# Minibinder mutations against an ArsR family regulator

The target is an ArsR family DNA-binding transcriptional regulator from Pseudomonadota.

Target sequence: MEKTRALDSLSALSHEVRLDVFRLLIQAGPDGMSAGQIADALNIRANTLSNNLGILAQTGLVRSVREGRSIRYFAGMEAMRSLLGFLMQDCCGGQAEICEPVLNQIACNC

Starting binder sequence: SSSSSPFSADEEELKALKELALEAIARFLKYNKDRKGSGSNSAEERRRVIKEAADDLSPKYPDIDPKLIKALVELVDIFLSFSLNG

Co-folded model of the target and the binder:
Amino acid sequence: MEKTRALDSLSALSHEVRLDVFRLLIQAGPDGMSAGQIADALNIRANTLSNNLGILAQTGLVRSVREGRSIRYFAGMEAMRSLLGFLMQDCCGGQAEICEPVLNQIACNC
Amino acid sequence: SSSSSPFSADEEELKALKELALEAIARFLKYNKDRKGSGSNSAEERRRVIKEAADDLSPKYPDIDPKLIKALVELVDIFLSFSLNG
């Protein structure tokens, strides 16, 4: 992941609503959630959610699929893995005990 | 100066972000190891641990936005909980 994309992704997550949306979609897993389901779970207005889903989608941390007239949202797992890989790319410099359990999950080559 | 992004970080700030990520990882790996005997795993306990981690790390990284610190701490918690327990 490029430095600019990593910083944009962190900026997108630096908001309480967007963090809550992202966590909710991670927990939903492969099933995903509709905008209505997300709004109901977080008790927020639809226009507030729509704006925040757009910001997350621009970074790839959220992706969507059209289901007829509605949209279903999913956590962008590759974007999350890439972001963590970027943040941990220097961990090989003597902190292998901390890094190895996580690097094996994100397939980062130090 | 060509800093146009909200988080236009120079090399020093980027190094600090990477160090913050590693400290958050180390903290949650240690927390998970120590918690094994307690049996507590509620959503409320996890939120408390996330808040404590963010509060502990914020003074070490005064130039990093506290919202970004919380975001990174939460990201690490989500990833470790999902990947290591899946």
């Amino acid at each position: 992941m490029e430095k600019t994309r990593a910083l944009d992704s962190l900026s997108a997550l630096s908001h309480e609503v967007r963090l809550d949306v992202f966590r909710l979609l991670i927990q939903a897993g492969p099933d995903g959630m509709s905008a209505g389901q997300i709004a109901d779970a977080l008790n927020i207005r639809a226009n507030t959610l729509s704006n925040n889903l757009g910001i997350l989608a621009q970074t790839g941390l959220v992706r969507s699929v059209r289901e007829g007239r509605s949209i279903r949202y999913f956590a962008g797992m590759e974007a999350m893995r890439s972001l963590l890989g970027f943040l941990m790319q220097d961990c090989c410099g003597g902190q292998a005990e901390i890094c190895e359990p996580v690097l094996n999950q994100i397939a980062c080559n130090c | 100066s060509s800093s146009s992004s909200p988080f236009s970080a120079d090399e020093e700030e980027l190094k600090a972000l990477k160090e913050l990520a590693l400290e958050a990882i180390a903290r949650f790996l240690k927390y998970n190891k120590d918690r094994k005997g307690s049996g507590s795993n509620s959503a409320e306990e996890r939120r408390r641990v996330i808040k404590e981690a963010a509060d502990d790390l914020s003074p070490k990284y005064p130039d990093i936005d506290p919202k970004l610190i919380k975001a990174l701490v939460e990201l690490v918690d989500i990833f470790l909980s999902f990947s290591l327990n899946g």

All structures and binding effects described here are computed predictions, not measurements.

## Round 1

Mutating binder isoleucine 25 to valine, leucine 72 to methionine and isoleucine 78 to phenylalanine is predicted to diminish binding. Val25 and Met72 keep their predecessors' contacts, but Phe78 trades target Phe22 and Arg23 for Met77 and Met80, suggesting that the ring fits differently. The starting binder remains the working design.

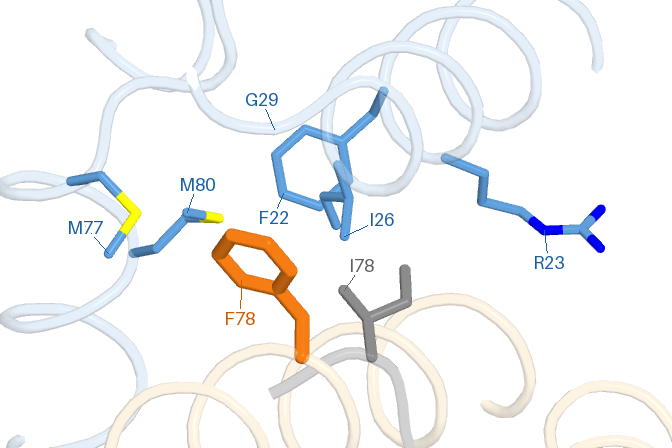
Isoleucine 78 to phenylalanine near target Phe22, Arg23 and Met80, with the old side chain gray, the new orange and target residues blue. Here and below, any dashes link polar atoms that lie close in one sampled model; the discussion ignores those that don't recur across predictions.

## Round 2

Changing lysine 18 to leucine, leucine 75 to isoleucine and leucine 84 to threonine is predicted to be very harmful. No reliable binding arrangement emerges. Possible causes are losing Lys18's salt bridge to target Asp90 and altering Leu75's fit against target Leu13, Met80, Leu83 and Leu84.

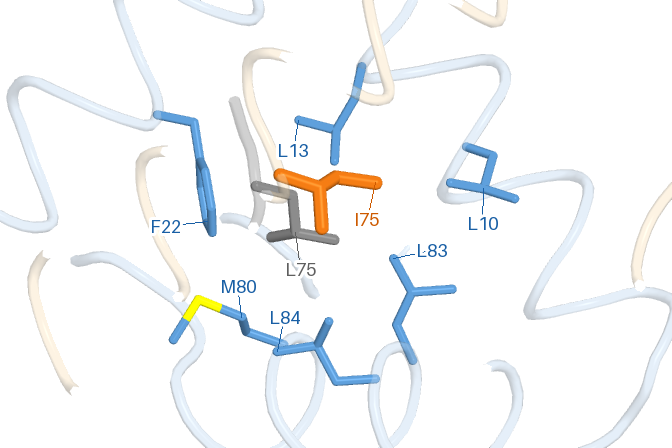
Leucine 75 to isoleucine, overlaid on the earlier pose, near target Leu13, Met80 and Leu83.

## Round 3

The combination of phenylalanine 7 to tryptophan, leucine 17 to phenylalanine and glutamate 74 to aspartate is predicted to be harmful. The binder's placement becomes uncertain, so the cause is unclear. Phe7 originally rests on target Ser11, and Glu74 pairs with target Arg23, which a shorter aspartate may struggle to reach.

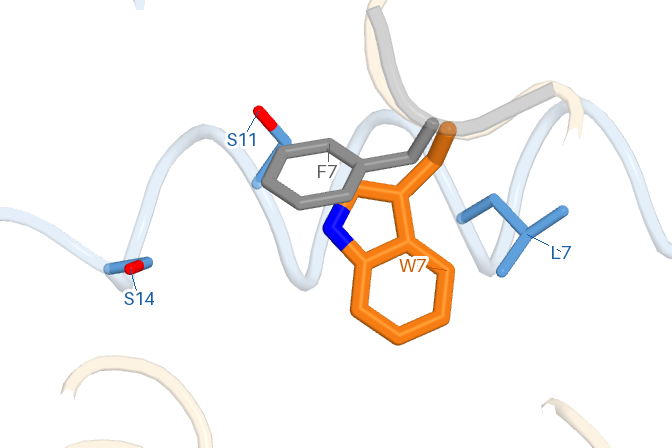
Phenylalanine 7 to tryptophan near target Leu7, Ser11 and Ser14.

## Round 4

Together, phenylalanine 7 to leucine, lysine 67 to glutamate and alanine 71 to tyrosine are predicted to diminish binding. Positions 7 and 67 lose their contacts. Tyr71 leaves target Leu13 for Ser14, His15 and Leu19, while binder Leu68 and Leu72 disengage, as though the ring props the helix away.

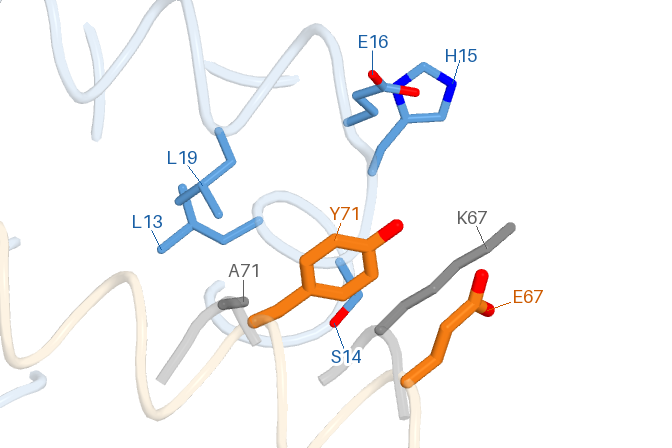
Alanine 71 to tyrosine and lysine 67 to glutamate beside target Leu13, Ser14 and His15.

## Round 5

Mutating serine 2 to glutamine, glutamate 13 to leucine and leucine 22 to histidine is predicted to boost binding. Binder Gln2 makes no lasting contact, and binder Leu13 only grazes target Leu7. His22 keeps leucine's contact with target Cys91, adds Met88, and hydrogen bonds to the backbone of Leu87 and Gln89. These bonds, impossible for a leucine side chain, plausibly explain the gain, although the binder also shifts. This variant becomes the working design.

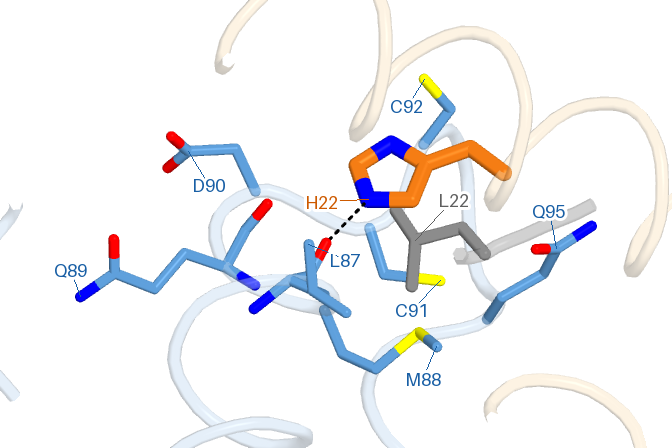
Leucine 22 to histidine beside target Leu87, Gln89 and Cys91.

## Round 6

Changing lysine 18 to phenylalanine, alanine 26 to proline and leucine 68 to isoleucine is predicted to diminish binding sharply. The complex has no dependable model. Phenylalanine cannot reproduce Lys18's hydrogen bond to target Gln89, and proline may distort the first helix.

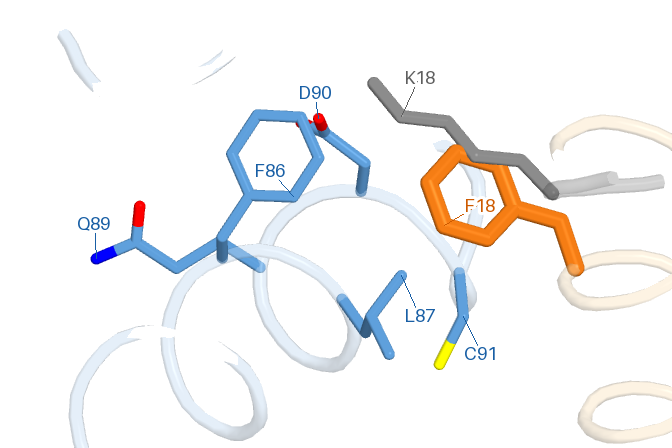
Lysine 18 to phenylalanine near target Phe86, Gln89 and Asp90.

## Round 7

The set of leucine 14 to valine, lysine 18 to valine and leucine 75 to tyrosine is predicted to be very harmful. Val14 preserves its contacts, but Val18 loses target Phe86 and Gln89. Tyr75 adds packing and hydrogen bonds to the backbone of target Met80 and Leu84, yet the binder moves and His22 loses its bond to target Gln89. New contacts apparently need not mean a better fit.

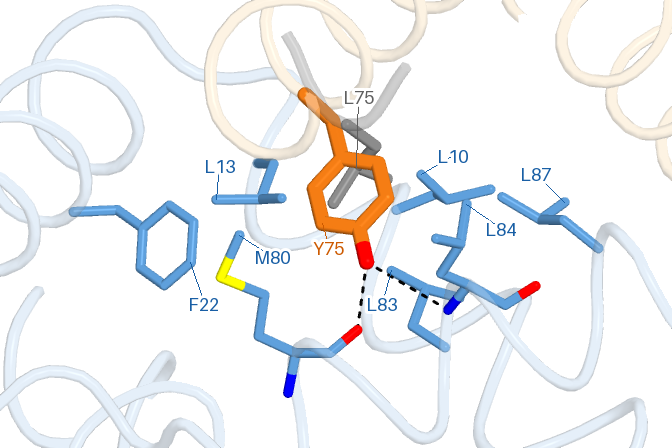
Leucine 75 to tyrosine among target Leu13, Phe22, Met80 and Leu84.

## Round 8

Mutating glutamate 74 to leucine, leucine 75 to phenylalanine and phenylalanine 82 to valine is predicted to be harmful. Leu74 packs against target Arg23 in place of the salt bridge, Phe75 loses target Leu13, and Val82 gives up target Met77, Met80 and Ile106. The binder shifts, breaking its hydrogen bonds to target Gln89.

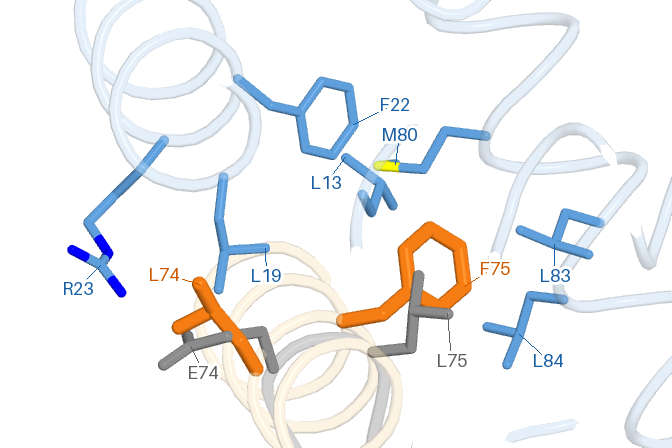
Leucine 75 to phenylalanine and glutamate 74 to leucine near target Leu13, Arg23 and Leu83.

## Round 9

Combining alanine 71 to isoleucine, leucine 75 to aspartate and phenylalanine 79 to isoleucine is predicted to diminish binding greatly. No convincing pose is found. Asp75 is the likeliest cause, since it would bury a charge among target Leu13, Leu83 and Leu84.

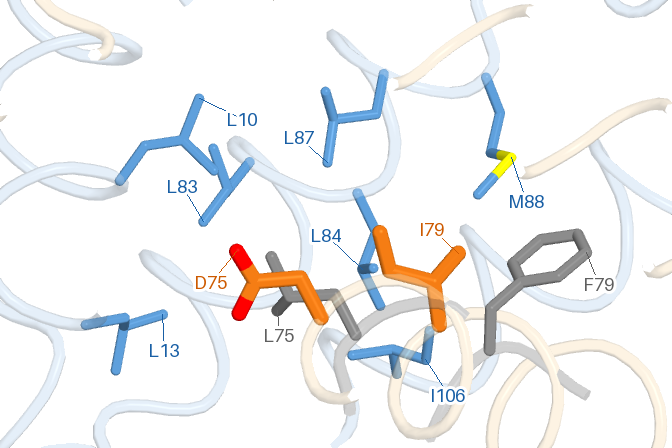
Phenylalanine 79 to isoleucine and leucine 75 to aspartate, overlaid on the earlier pose, near target Leu13, Leu84 and Met88.

## Round 10

Changing leucine 14 to tryptophan, lysine 18 to methionine and histidine 22 to lysine is predicted to be very harmful. Trp14 spreads onto target Ala6 and Leu87, but the binder shifts, and neither Met18 nor Lys22 retains its predecessor's hydrogen bonding. Extra hydrophobic contact seems a poor substitute for those polar links around target Gln89.

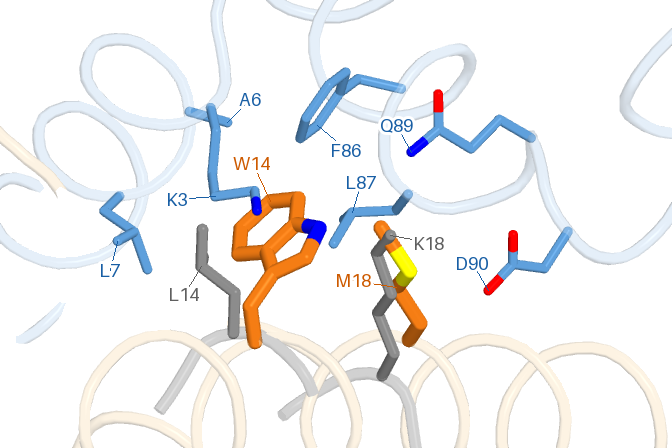
Leucine 14 to tryptophan and lysine 18 to methionine near target Leu7, Phe86 and Gln89.

## Round 11

Mutating phenylalanine 7 to tyrosine, leucine 14 to valine and leucine 84 to phenylalanine is predicted to be harmless, though no improvement. Val14 still meets target Lys3, Leu7 and Phe86, while both new rings only brush the target. The working design stays unchanged.

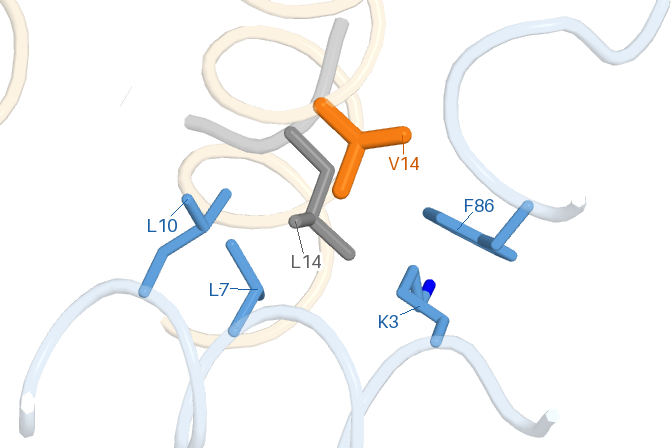
Leucine 14 to valine beside target Lys3, Leu7 and Phe86.

## Round 12

Together, leucine 17 to lysine, phenylalanine 79 to methionine and phenylalanine 82 to tyrosine are predicted to diminish binding severely. Lys17 stays peripheral, Met79 loses target Met88, Val102 and Leu103, and Tyr82 disengages as the binder moves. Tyrosine's hydroxyl may suit the nonpolar patch at target Met80 and Ile106 poorly.

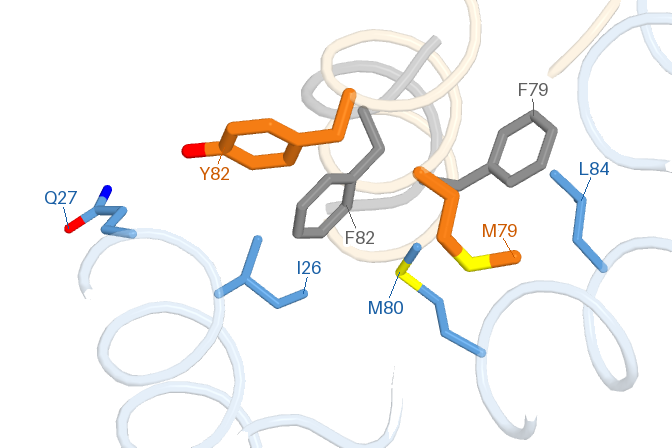
Phenylalanine 79 to methionine and phenylalanine 82 to tyrosine near target Met80 and Leu84, with the old binder overlaid on the new pose.

## Round 13

The combination of glutamate 11 to glutamine, leucine 14 to arginine and alanine 71 to methionine is predicted to be very harmful. The binder's position cannot be modelled reliably. Gln11 cannot keep the salt bridge to target Lys3, Arg14 would bring positive charge near that lysine, and Met71 may crowd target Leu13.

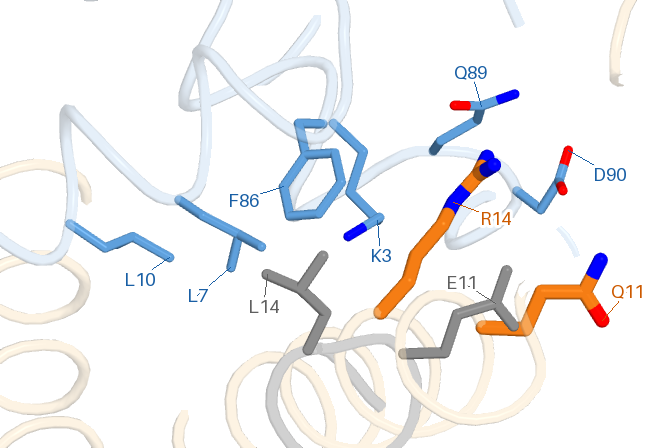
Leucine 14 to arginine and glutamate 11 to glutamine near target Lys3, Leu7 and Phe86.

## Round 14

Changing leucine 68 to methionine, glutamate 74 to valine and phenylalanine 79 to isoleucine is predicted to be helpful. Met68 keeps target Leu10 and Ser14. Val74 packs against target Leu19 and Arg23, giving up the salt bridge, and Ile79 retains target Leu84, Met88 and Val102 while releasing Leu103. Binder Phe82 trades target Met77 for Leu84. Compact nonpolar side chains may seat the helix better, but no single mutation can be credited. All three enter the working design.

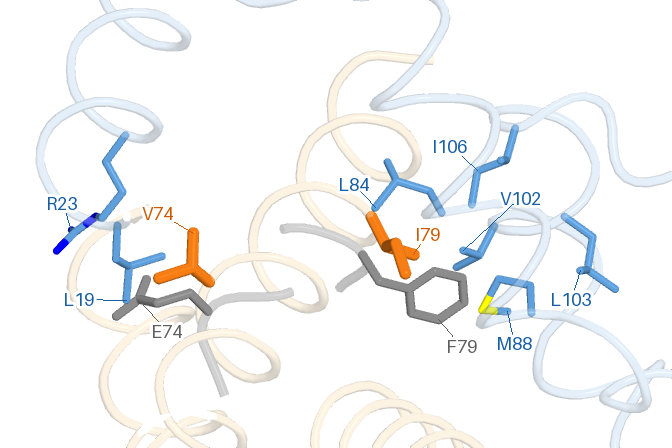
Phenylalanine 79 to isoleucine and glutamate 74 to valine near target Leu19, Arg23, Leu84 and Val102.

## Round 15

Mutating serine 1 to asparagine, leucine 72 to isoleucine and valine 74 to glutamate is predicted to diminish binding strongly. Asn1 stays clear of the target, and Glu74 returns without its salt bridge. Ile72 swaps target Leu87 for Leu10, and binder Leu75 loses target Leu13 and Leu87, suggesting disturbed central packing.

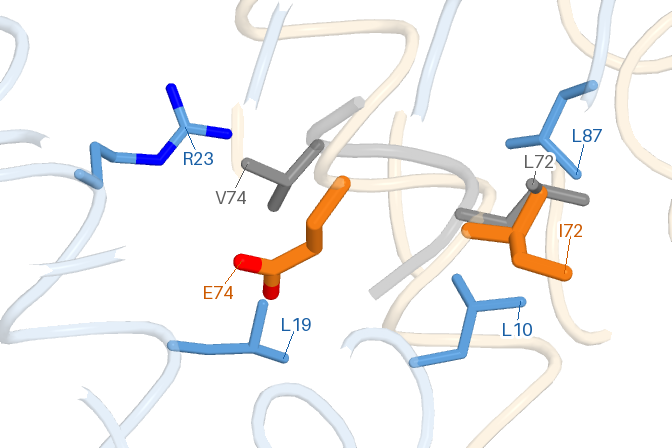
Valine 74 to glutamate and leucine 72 to isoleucine near target Leu10, Arg23 and Leu87.

## Round 16

The set of leucine 17 to phenylalanine, valine 74 to proline and glycine 86 to alanine is predicted to be very harmful. No trustworthy pose results. Positions 17 and 86 previously only skim the target, whereas Pro74 probably disrupts the third helix where it meets target Leu19 and Arg23.

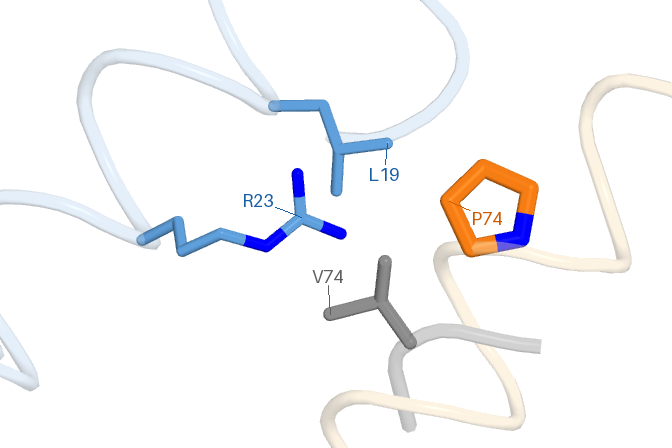
Valine 74 to proline beside target Leu19 and Arg23.

## Round 17

Changing serine 1 to asparagine, leucine 14 to valine and lysine 33 to arginine is predicted to be essentially neutral. Positions 1 and 33 lie outside the interface, and Val14 again preserves leucine's contacts. His22 loses its bond to target Gln89 without evident cost. The mutations are not carried forward.

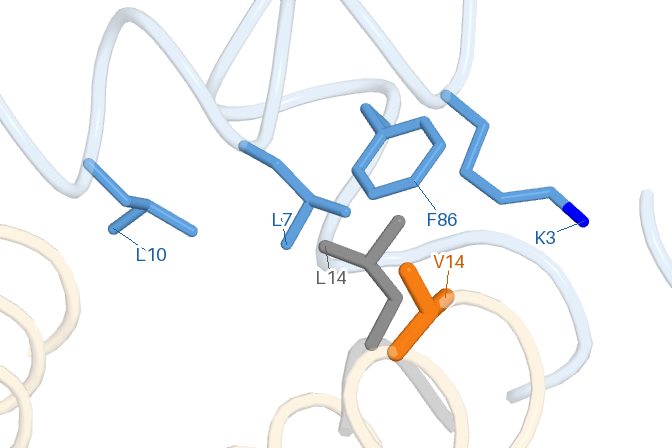
Leucine 14 to valine near target Lys3, Leu7 and Phe86.

## Round 18

Combining aspartate 10 to glutamine, leucine 17 to phenylalanine and phenylalanine 82 to leucine is predicted to diminish binding substantially. Gln10 keeps target Leu7, and Phe17 gains packing on target Leu7 and Leu10. However, Leu82 loses the ring's hold on target Met80, Leu84 and Ile106, and binder Met68 leaves target Leu10, perhaps displaced by Phe17.

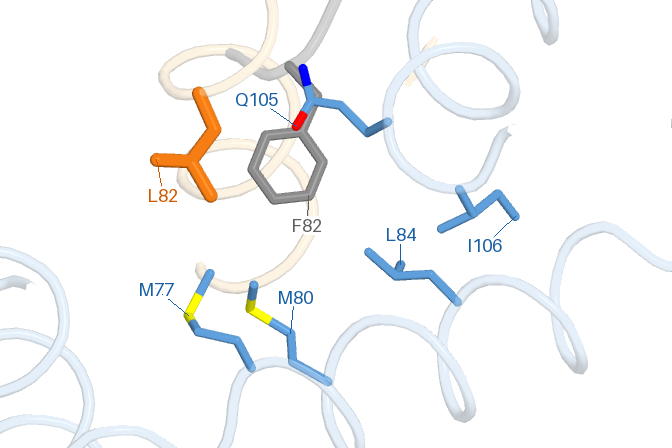
Phenylalanine 82 to leucine near target Met80, Leu84 and Ile106.

## Round 19

Mutating lysine 67 to leucine, alanine 71 to tyrosine and valine 74 to glutamine is predicted to be very harmful. Leu67 loses target Ser14, and Gln74 loses target Arg23. Tyr71 hydrogen bonds to the backbone of target Glu16 but again abandons Leu13, consistent with a site too tight for the ring.

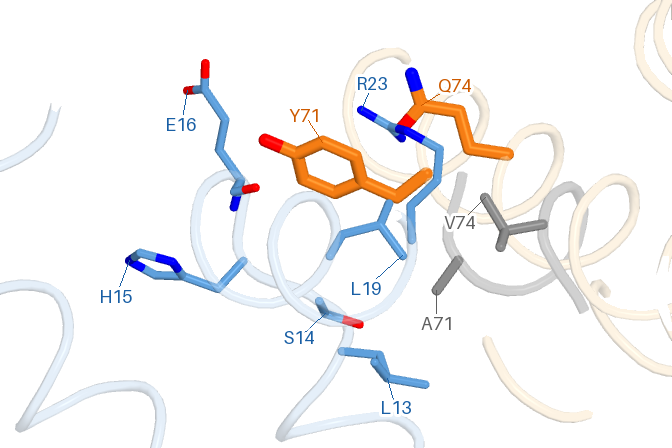
Alanine 71 to tyrosine and valine 74 to glutamine near target Leu13, Glu16 and Arg23.

## What the predictions favor

The best design overall comes from round 14 and is predicted to bind far better than the start, with a confidently modelled interface. It carries the mutations of rounds 5 and 14.

Final binder sequence: SQSSSPFSADEELLKALKELAHEAIARFLKYNKDRKGSGSNSAEERRRVIKEAADDLSPKYPDIDPKMIKALVVLVDIILSFSLNG

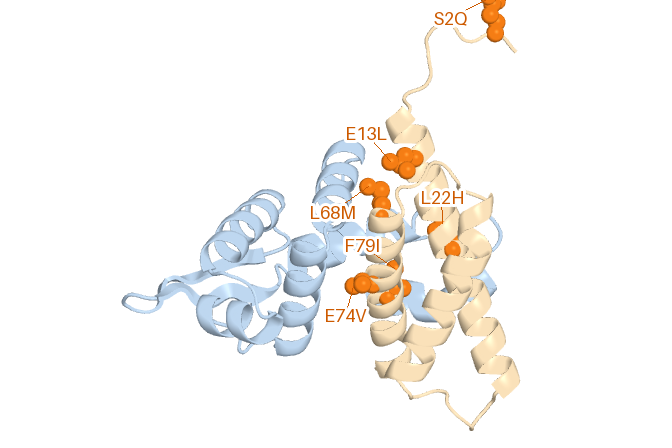
The final complex, with the target pale blue, the binder pale orange and side chains that differ from the start as orange spheres.

Because mutations are tested in groups, preferences at single positions are inferences. On the binder's third helix, the predictions favor a closely fitted nonpolar face: small Ala71 against target Leu13, Leu72 against Leu87, and Leu75 among Leu13, Leu83, Leu84 and Leu87. Binder Met68, Val74 and Ile78 extend this face, while Ile79 and aromatic Phe82 cover the patch formed by target Met80, Leu84, Met88, Val102 and Ile106.

On the first helix, they favor polar partners for the target stretch from Leu87 to Asp90: Lys18 for a hydrogen bond and salt bridge, and His22 for backbone hydrogen bonds. Binder Glu11 complements target Lys3, and position 14 accepts leucine or valine.

The predictions disfavor nonpolar replacements for binder Lys18, larger side chains at position 71, replacing Leu75 or Phe82, and introducing helical prolines or buried charges.